# Designing a minibinder against a viral portal and head protein

A β-sheet that mixes greasy side chains with acidic ones poses a chemical problem: a binder must cover the nonpolar surface while accommodating the charges and backbone groups around it. Here that sheet and its adjoining loops belong to a viral protein annotated as "portal protein, 15 protein, head protein", and the binder has 68 residues.

Target sequence: MQGDKIAGFTTAMMQDALCDELRNLFAGRVFNGQGGLKALKVFRQNLPIDTGLDEDADTDAAASPYIVVLLEGGKIYNPQDAKVVSATLTVCCYDEGNERDGFRDVQNILEAIEQHFCVKPFFGGAFTVLKGHEHYFEDALQMDDTWPYYFGAVSFDVTVPVPTSESTFDELI

Starting binder: SRLIKYVAFVRRGGRLYAYELDAENPREALEEVLREYDESITLINAETGKIVIASSAEEARRYVDLLR

Co-folded model of the target and the binder:
Amino acid sequence: MQGDKIAGFTTAMMQDALCDELRNLFAGRVFNGQGGLKALKVFRQNLPIDTGLDEDADTDAAASPYIVVLLEGGKIYNPQDAKVVSATLTVCCYDEGNERDGFRDVQNILEAIEQHFCVKPFFGGAFTVLKGHEHYFEDALQMDDTWPYYFGAVSFDVTVPVPTSESTFDELI
Amino acid sequence: SRLIKYVAFVRRGGRLYAYELDAENPREALEEVLREYDESITLINAETGKIVIASSAEEARRYVDLLR
């Protein structure tokens, strides 16, 4: 009977927890969208097909504003170490304003994410945002010549705990 | 045919890069990005805000022929 052994954590569980953490971070906040103010949507890494099979509730062309959570493959450097998974969060905001200030919404969202995890690197009860190679976060912004859509992204590493050497392999699979 | 503006966020050598590129369709945009980058890619139609793909480069190569 394996009922008293600790089950492992997975990258999929971390992705779901990260999405939930982001949804909670921005809960109750609204941003510009086509047709009025809208909540920020958080999507998991999704289908490569652009034929109208958009994720979640808003499938119209004006799916912005959103965050997309993309995870890369993970690495375990030592058997006693947690798995390290790189994440890239891509943000899209919408702003028809003539002042062309939509990049500020993107910038503010990215900085809110960075500041949140600087203060609270633990999330989902198990996962930790870690310092990457030389930086905790690396971000990139696109310029406002993409009006009325504005884009940016942030990358960081996350740990996913692995079981100790005393746990059975079968409970991880 | 006219060119469509795309934005790509890509990883290479552990660094995050942003690109703007013009292409006739999403397949050509993705092929251009994949020539230089072999890690993760998020490609977006900048005129609509819609995501073309968000995946590893390996997975994106499998889907190139499905995009038009």

All structures and outcomes below are computed predictions of binding, not measurements. Each variant is made from, and compared with, the best design so far, called the reference. Changes are always in the binder, and target residues are identified as such.

## 1. Positions 9, 14, 44 and 48

The variant with F9→L, G14→H, I44→L and T48→Y ranks far worse than the starting design. It has no reliable docked arrangement. In the reference, F9 lies against target T90, A140, F151, G152 and A153, and I44 also meets target F151. Leucine may fill the space of the F9 ring poorly, but any of the changes could be responsible.

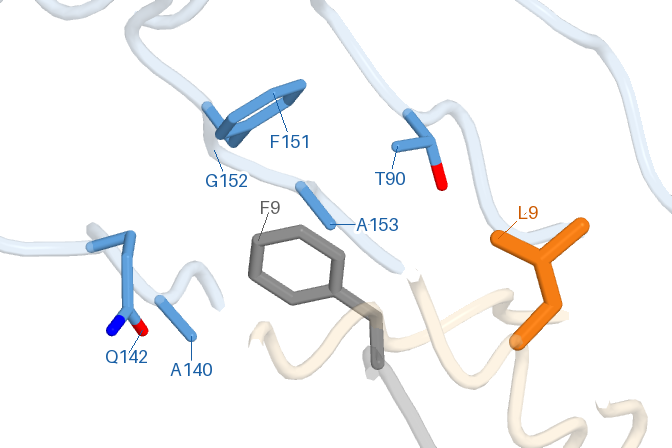
F9→L laid onto the earlier pose near target T90, F151 and A153, with the old side chain gray, the new one orange and target residues blue. Only one of the repeated predictions is pictured each time, with dashes for its possible hydrogen bonds; only those that persist from model to model count as bonds in the text.

## 2. Positions 46 and 49

Combining A46→M with G49→E also ranks far worse. The model cannot place this binder with confidence. In the reference, A46 rests against target T146 and F151, while the G49 backbone hydrogen-bonds to target Y66. Longer side chains plausibly crowd this closely fitted loop.

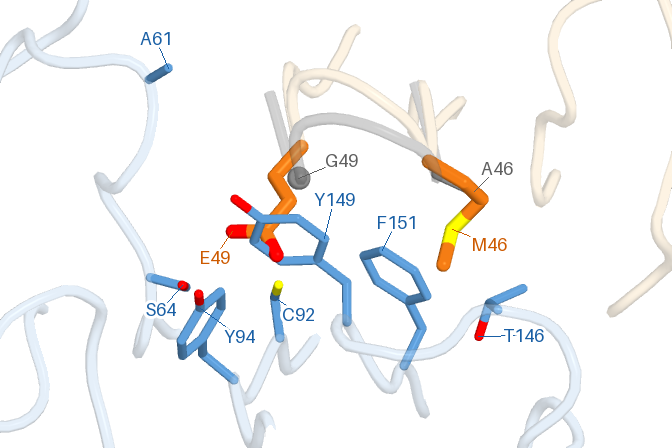
G49→E and A46→M laid onto the earlier pose near target T146, Y149 and F151.

## 3. Positions 9 and 63

With F9→P and Y63→I, the design ranks far worse. Again no dependable pose emerges. Y63 touches target P48 in the reference, but F9 is the likelier trouble spot: proline removes both the ring and a backbone NH that a strand uses for pairing.

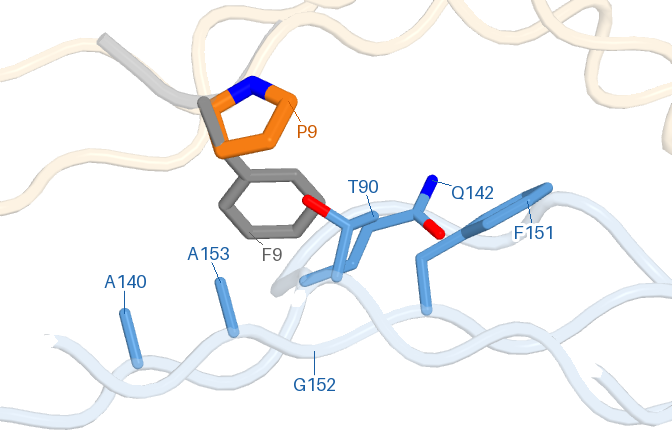
F9→P near target T90, A140 and F151.

## 4. Positions 16 and 63

L16→M together with Y63→I ranks worse. M16 keeps the backbone hydrogen bond to target E138 but loses leucine's contacts with target A140 and S155, and F9 also leaves target A140. I63 shifts from target P48 to I49. Branched leucine may fit the sheet better. Since this variant still docks with I63, the suspicion about P9 in variant 3 grows.

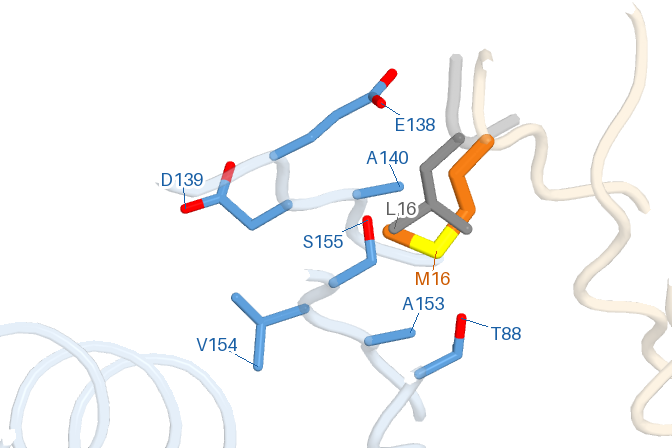
L16→M near target E138, A140 and S155.

## 5. Positions 20, 53, 54 and 55

The set E20→D, I53→V, A54→V and S55→A ranks about level with the reference. V54 settles against target Q45, V68 and L70, which alanine only grazes, whereas V53 gives up target P48. D20 still hydrogen-bonds to target Q142 but approaches the like charge of target D144. Gains and losses may cancel, and the starting design remains the reference.

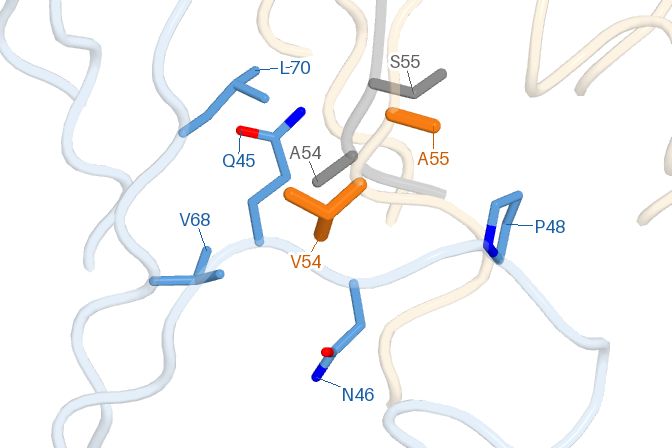
A54→V and S55→A near target Q45, V68 and L70.

## 6. Positions 9, 11, 20 and 59

A variant carrying F9→Y, R11→F, E20→K and E59→L ranks far worse. Its placement is too uncertain to read contacts from. F11 cannot form the salt bridge that R11 makes with target E72, and Y9 brings a hydroxyl to a largely nonpolar patch. E20's hydrogen bond to target Q142 is also at stake, so the cause stays open.

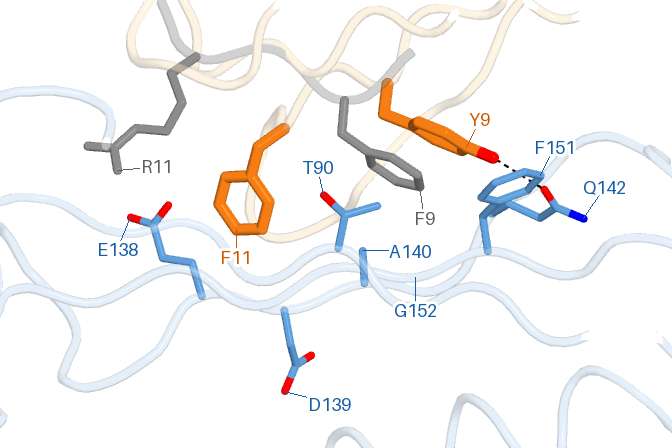
F9→Y and R11→F near target T90, E138 and F151.

## 7. Positions 51 and 63

The pair I51→P and Y63→R ranks better. P51 keeps isoleucine's contact with target Y66 but not with V68, and R63 only brushes target P48, where tyrosine rested. These reduced contacts do not explain the gain. Proline may stiffen the loop, and arginine may suit an acidic target. Both changes pass into the new reference.

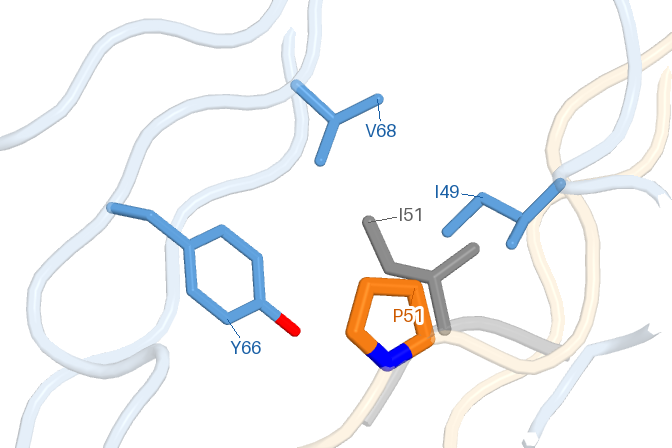
I51→P near target I49, Y66 and V68.

## 8. Positions 18 and 42

Introducing A18→S and T42→D gives a variant that ranks far worse. This is despite new hydrogen bonds from S18 to target Q142 and from D42 to target T90, which threonine simply lay against. Burying a carboxylate costs it its surrounding water, and a hydrogen bond may not repay that. Serine could contribute too.

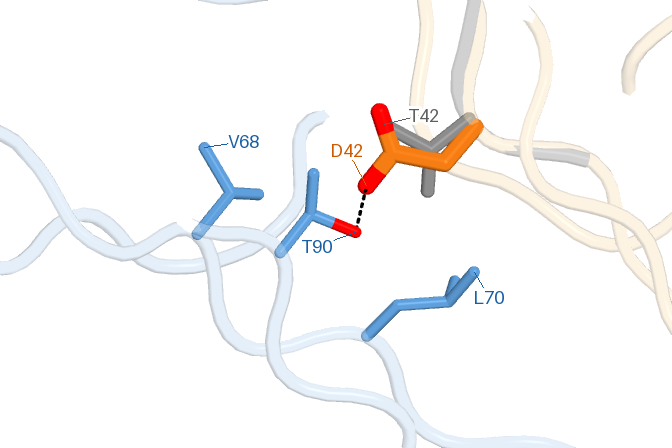
T42→D near target V68, L70 and T90.

## 9. Positions 11, 20, 39 and 56

Together, R11→K, E20→T, E39→D and S56→P rank better. K11 preserves the salt bridge to target E72 and adds contact with target S155. In the current reference, E20 sits near the like charge of target D144, whereas neutral T20 hydrogen-bonds to that residue and touches target Q142. D39 remains near target E72, and P56 makes only glancing contacts. Relief of repulsion at position 20 is a plausible cause, though it is not isolated. All these changes enter the reference.

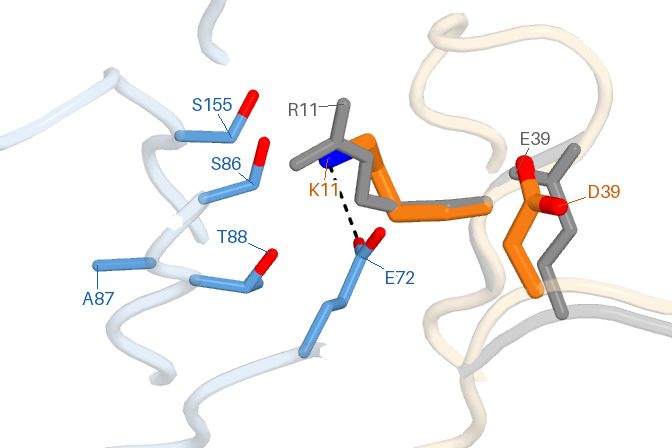
R11→K and E39→D near target E72, T88 and S155.

## 10. Positions 44, 46, 50 and 51

The changes I44→T, A46→S, K50→F and P51→A produce a design that ranks far worse. T44 and S46 still meet target F151 and T146 respectively, but with more polar side chains. F50 reaches target L47, while A51 loses target Y66. The binder shifts, and the backbone hydrogen bonds from L16 to target E138 and from A54 to target N46 disappear, suggesting that this region helps seat the whole binder.

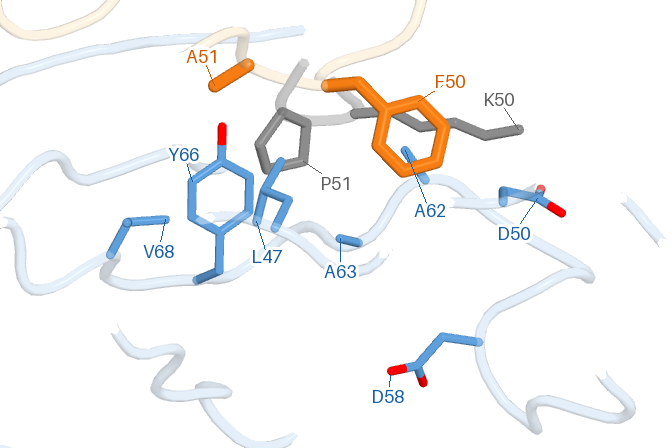
K50→F and P51→A near target L47, Y66 and V68.

## 11. Positions 14, 40, 54 and 55

With G14→T, S40→D, A54→G and S55→A, the variant ranks far worse. S40 hydrogen-bonds to target E72 and touches target L70, whereas D40 loses both interactions and sets a negative charge beside that glutamate. G54 loses the backbone bond to target N46, and L16 its bond to target E138. Repulsion and a floppier strand are both plausible causes.

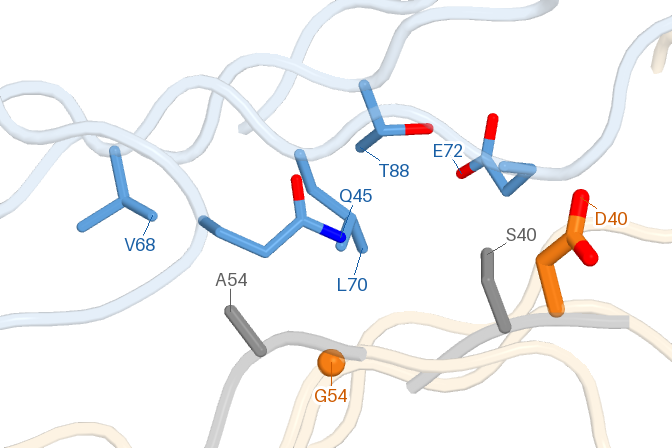
S40→D and A54→G near target Q45, L70 and E72.

## 12. Positions 18, 48, 54 and 56

The combination A18→S, T48→G, A54→G and P56→K ranks far worse. S18 again hydrogen-bonds to target Q142, but G48 loses the backbone bond to target Y149, and G54 and K56 have no lasting hold on the target. The pose moves, parting T42 from target T90. Adding glycines while removing a proline probably loosens the backbone.

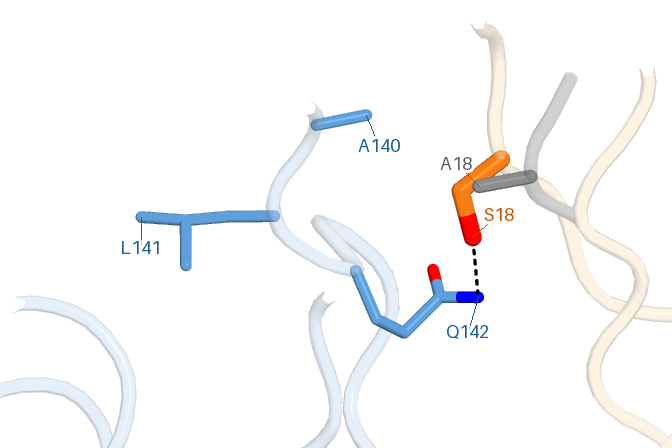
A18→S near target A140, L141 and Q142.

## 13. Positions 41 and 50

I41→V with K50→I leaves the ranking essentially unchanged. Either residue at position 41 only skims target L70, and I50 touches target D60 where lysine grazed target Y66. The A54 backbone bond to target N46 disappears, so it seems dispensable here. The reference stays as it is.

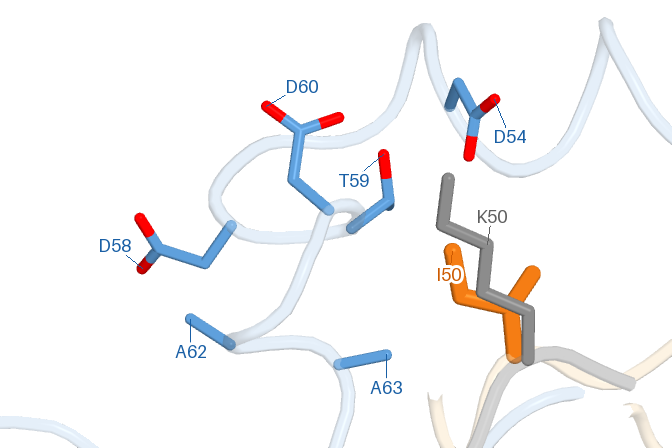
K50→I near target D58, D60 and A62.

## 14. Positions 50, 54, 55 and 63

The variant with K50→R, A54→N, S55→R and R63→Y ranks worse. R50 gains a salt bridge to target D60, and N54 trades the backbone bond to target N46 for a hydrogen bond to the backbone of target V69. Y63 loses arginine's light contacts. A polar amide against target V68 and L70 may be costly, as may undoing Y63→R.

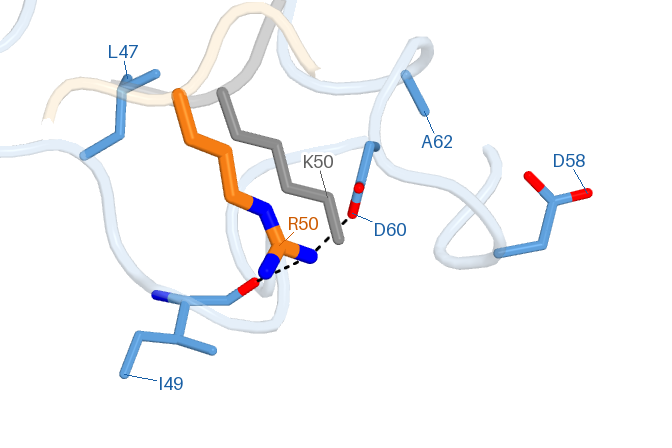
K50→R near target D58, D60 and A62.

## 15. Positions 9, 11, 18 and 39

Making F9→Y, K11→W, A18→N and D39→A yields a variant that ranks far worse. Y9 and N18 add hydrogen bonds to the target backbone, and A39 removes a like charge near target E72. However, W11 replaces the salt bridge to that glutamate with a hydrogen bond. As in variant 6, tyrosine at 9 accompanies an aromatic residue at 11, so their effects cannot be separated.

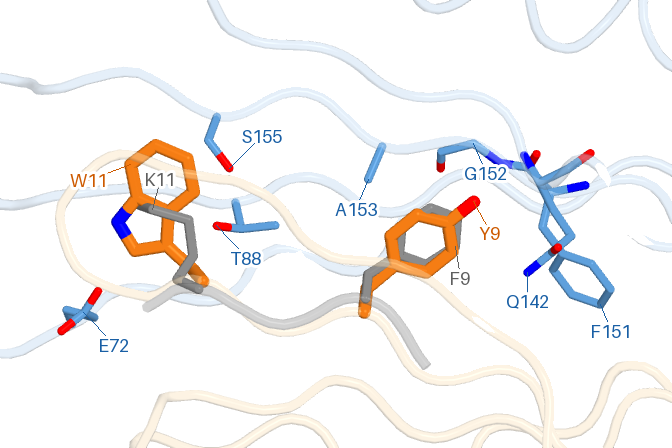
F9→Y and K11→W near target E72, F151 and S155.

## 16. Positions 47 and 59

The pair E47→N and E59→V ranks far worse. Position 47 only grazes target Y149 before and after, and position 59 has no persistent target contact. The A54 bond to target N46 is lost, but variant 13 tolerates that, so the contacts leave this result unexplained.

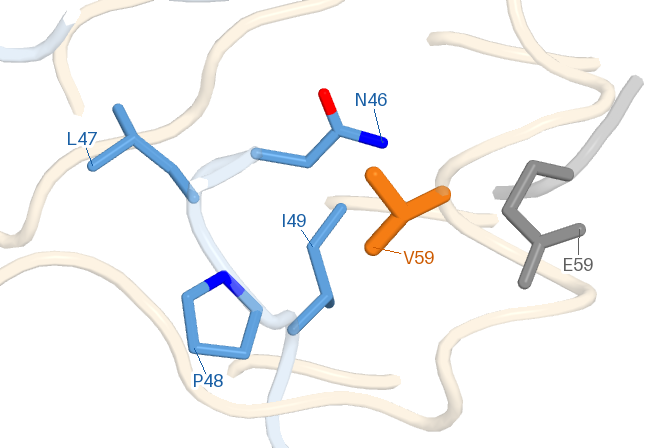
E59→V near target N46, L47, P48 and I49, with the old binder laid onto the new pose.

## What the predictions favor

The best design is variant 9, which ranks better than the start and has a confidently modelled interface. It carries R11→K, E20→T, E39→D, I51→P, S56→P and Y63→R.

Final binder: SRLIKYVAFVKRGGRLYAYTLDAENPREALEEVLREYDDSITLINAETGKPVIASPAEEARRRVDLLR

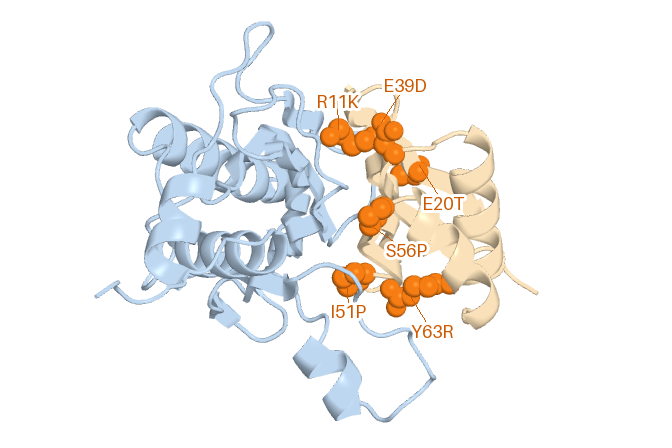
The final complex, with the target pale blue, the binder pale orange and side chains that differ from the start as orange spheres.

Because changes come in groups, preferences at single positions are inferences. The predictions favor a nonpolar center: binder F9 over target T90, F151 and A153, flanked by V7 and I44 against target F151, with L16 covering target A140 and bonding through its backbone to target E138. Binder A46 and G49 are best left small, in a loop that makes backbone bonds to target Y149 and Y66. Prolines at binder positions 51 and 56 and arginine at 63 accompany the gains.

At the acidic rim, the predictions favor a positive side chain at binder position 11 and a small hydroxyl at 40, both facing target E72, and neutral threonine at 20 beside target D144. They disfavor variants that replace F9, put aspartate at binder position 40 or 42, make position 18 polar, or put glycine at 48 or 54, even when new hydrogen bonds appear.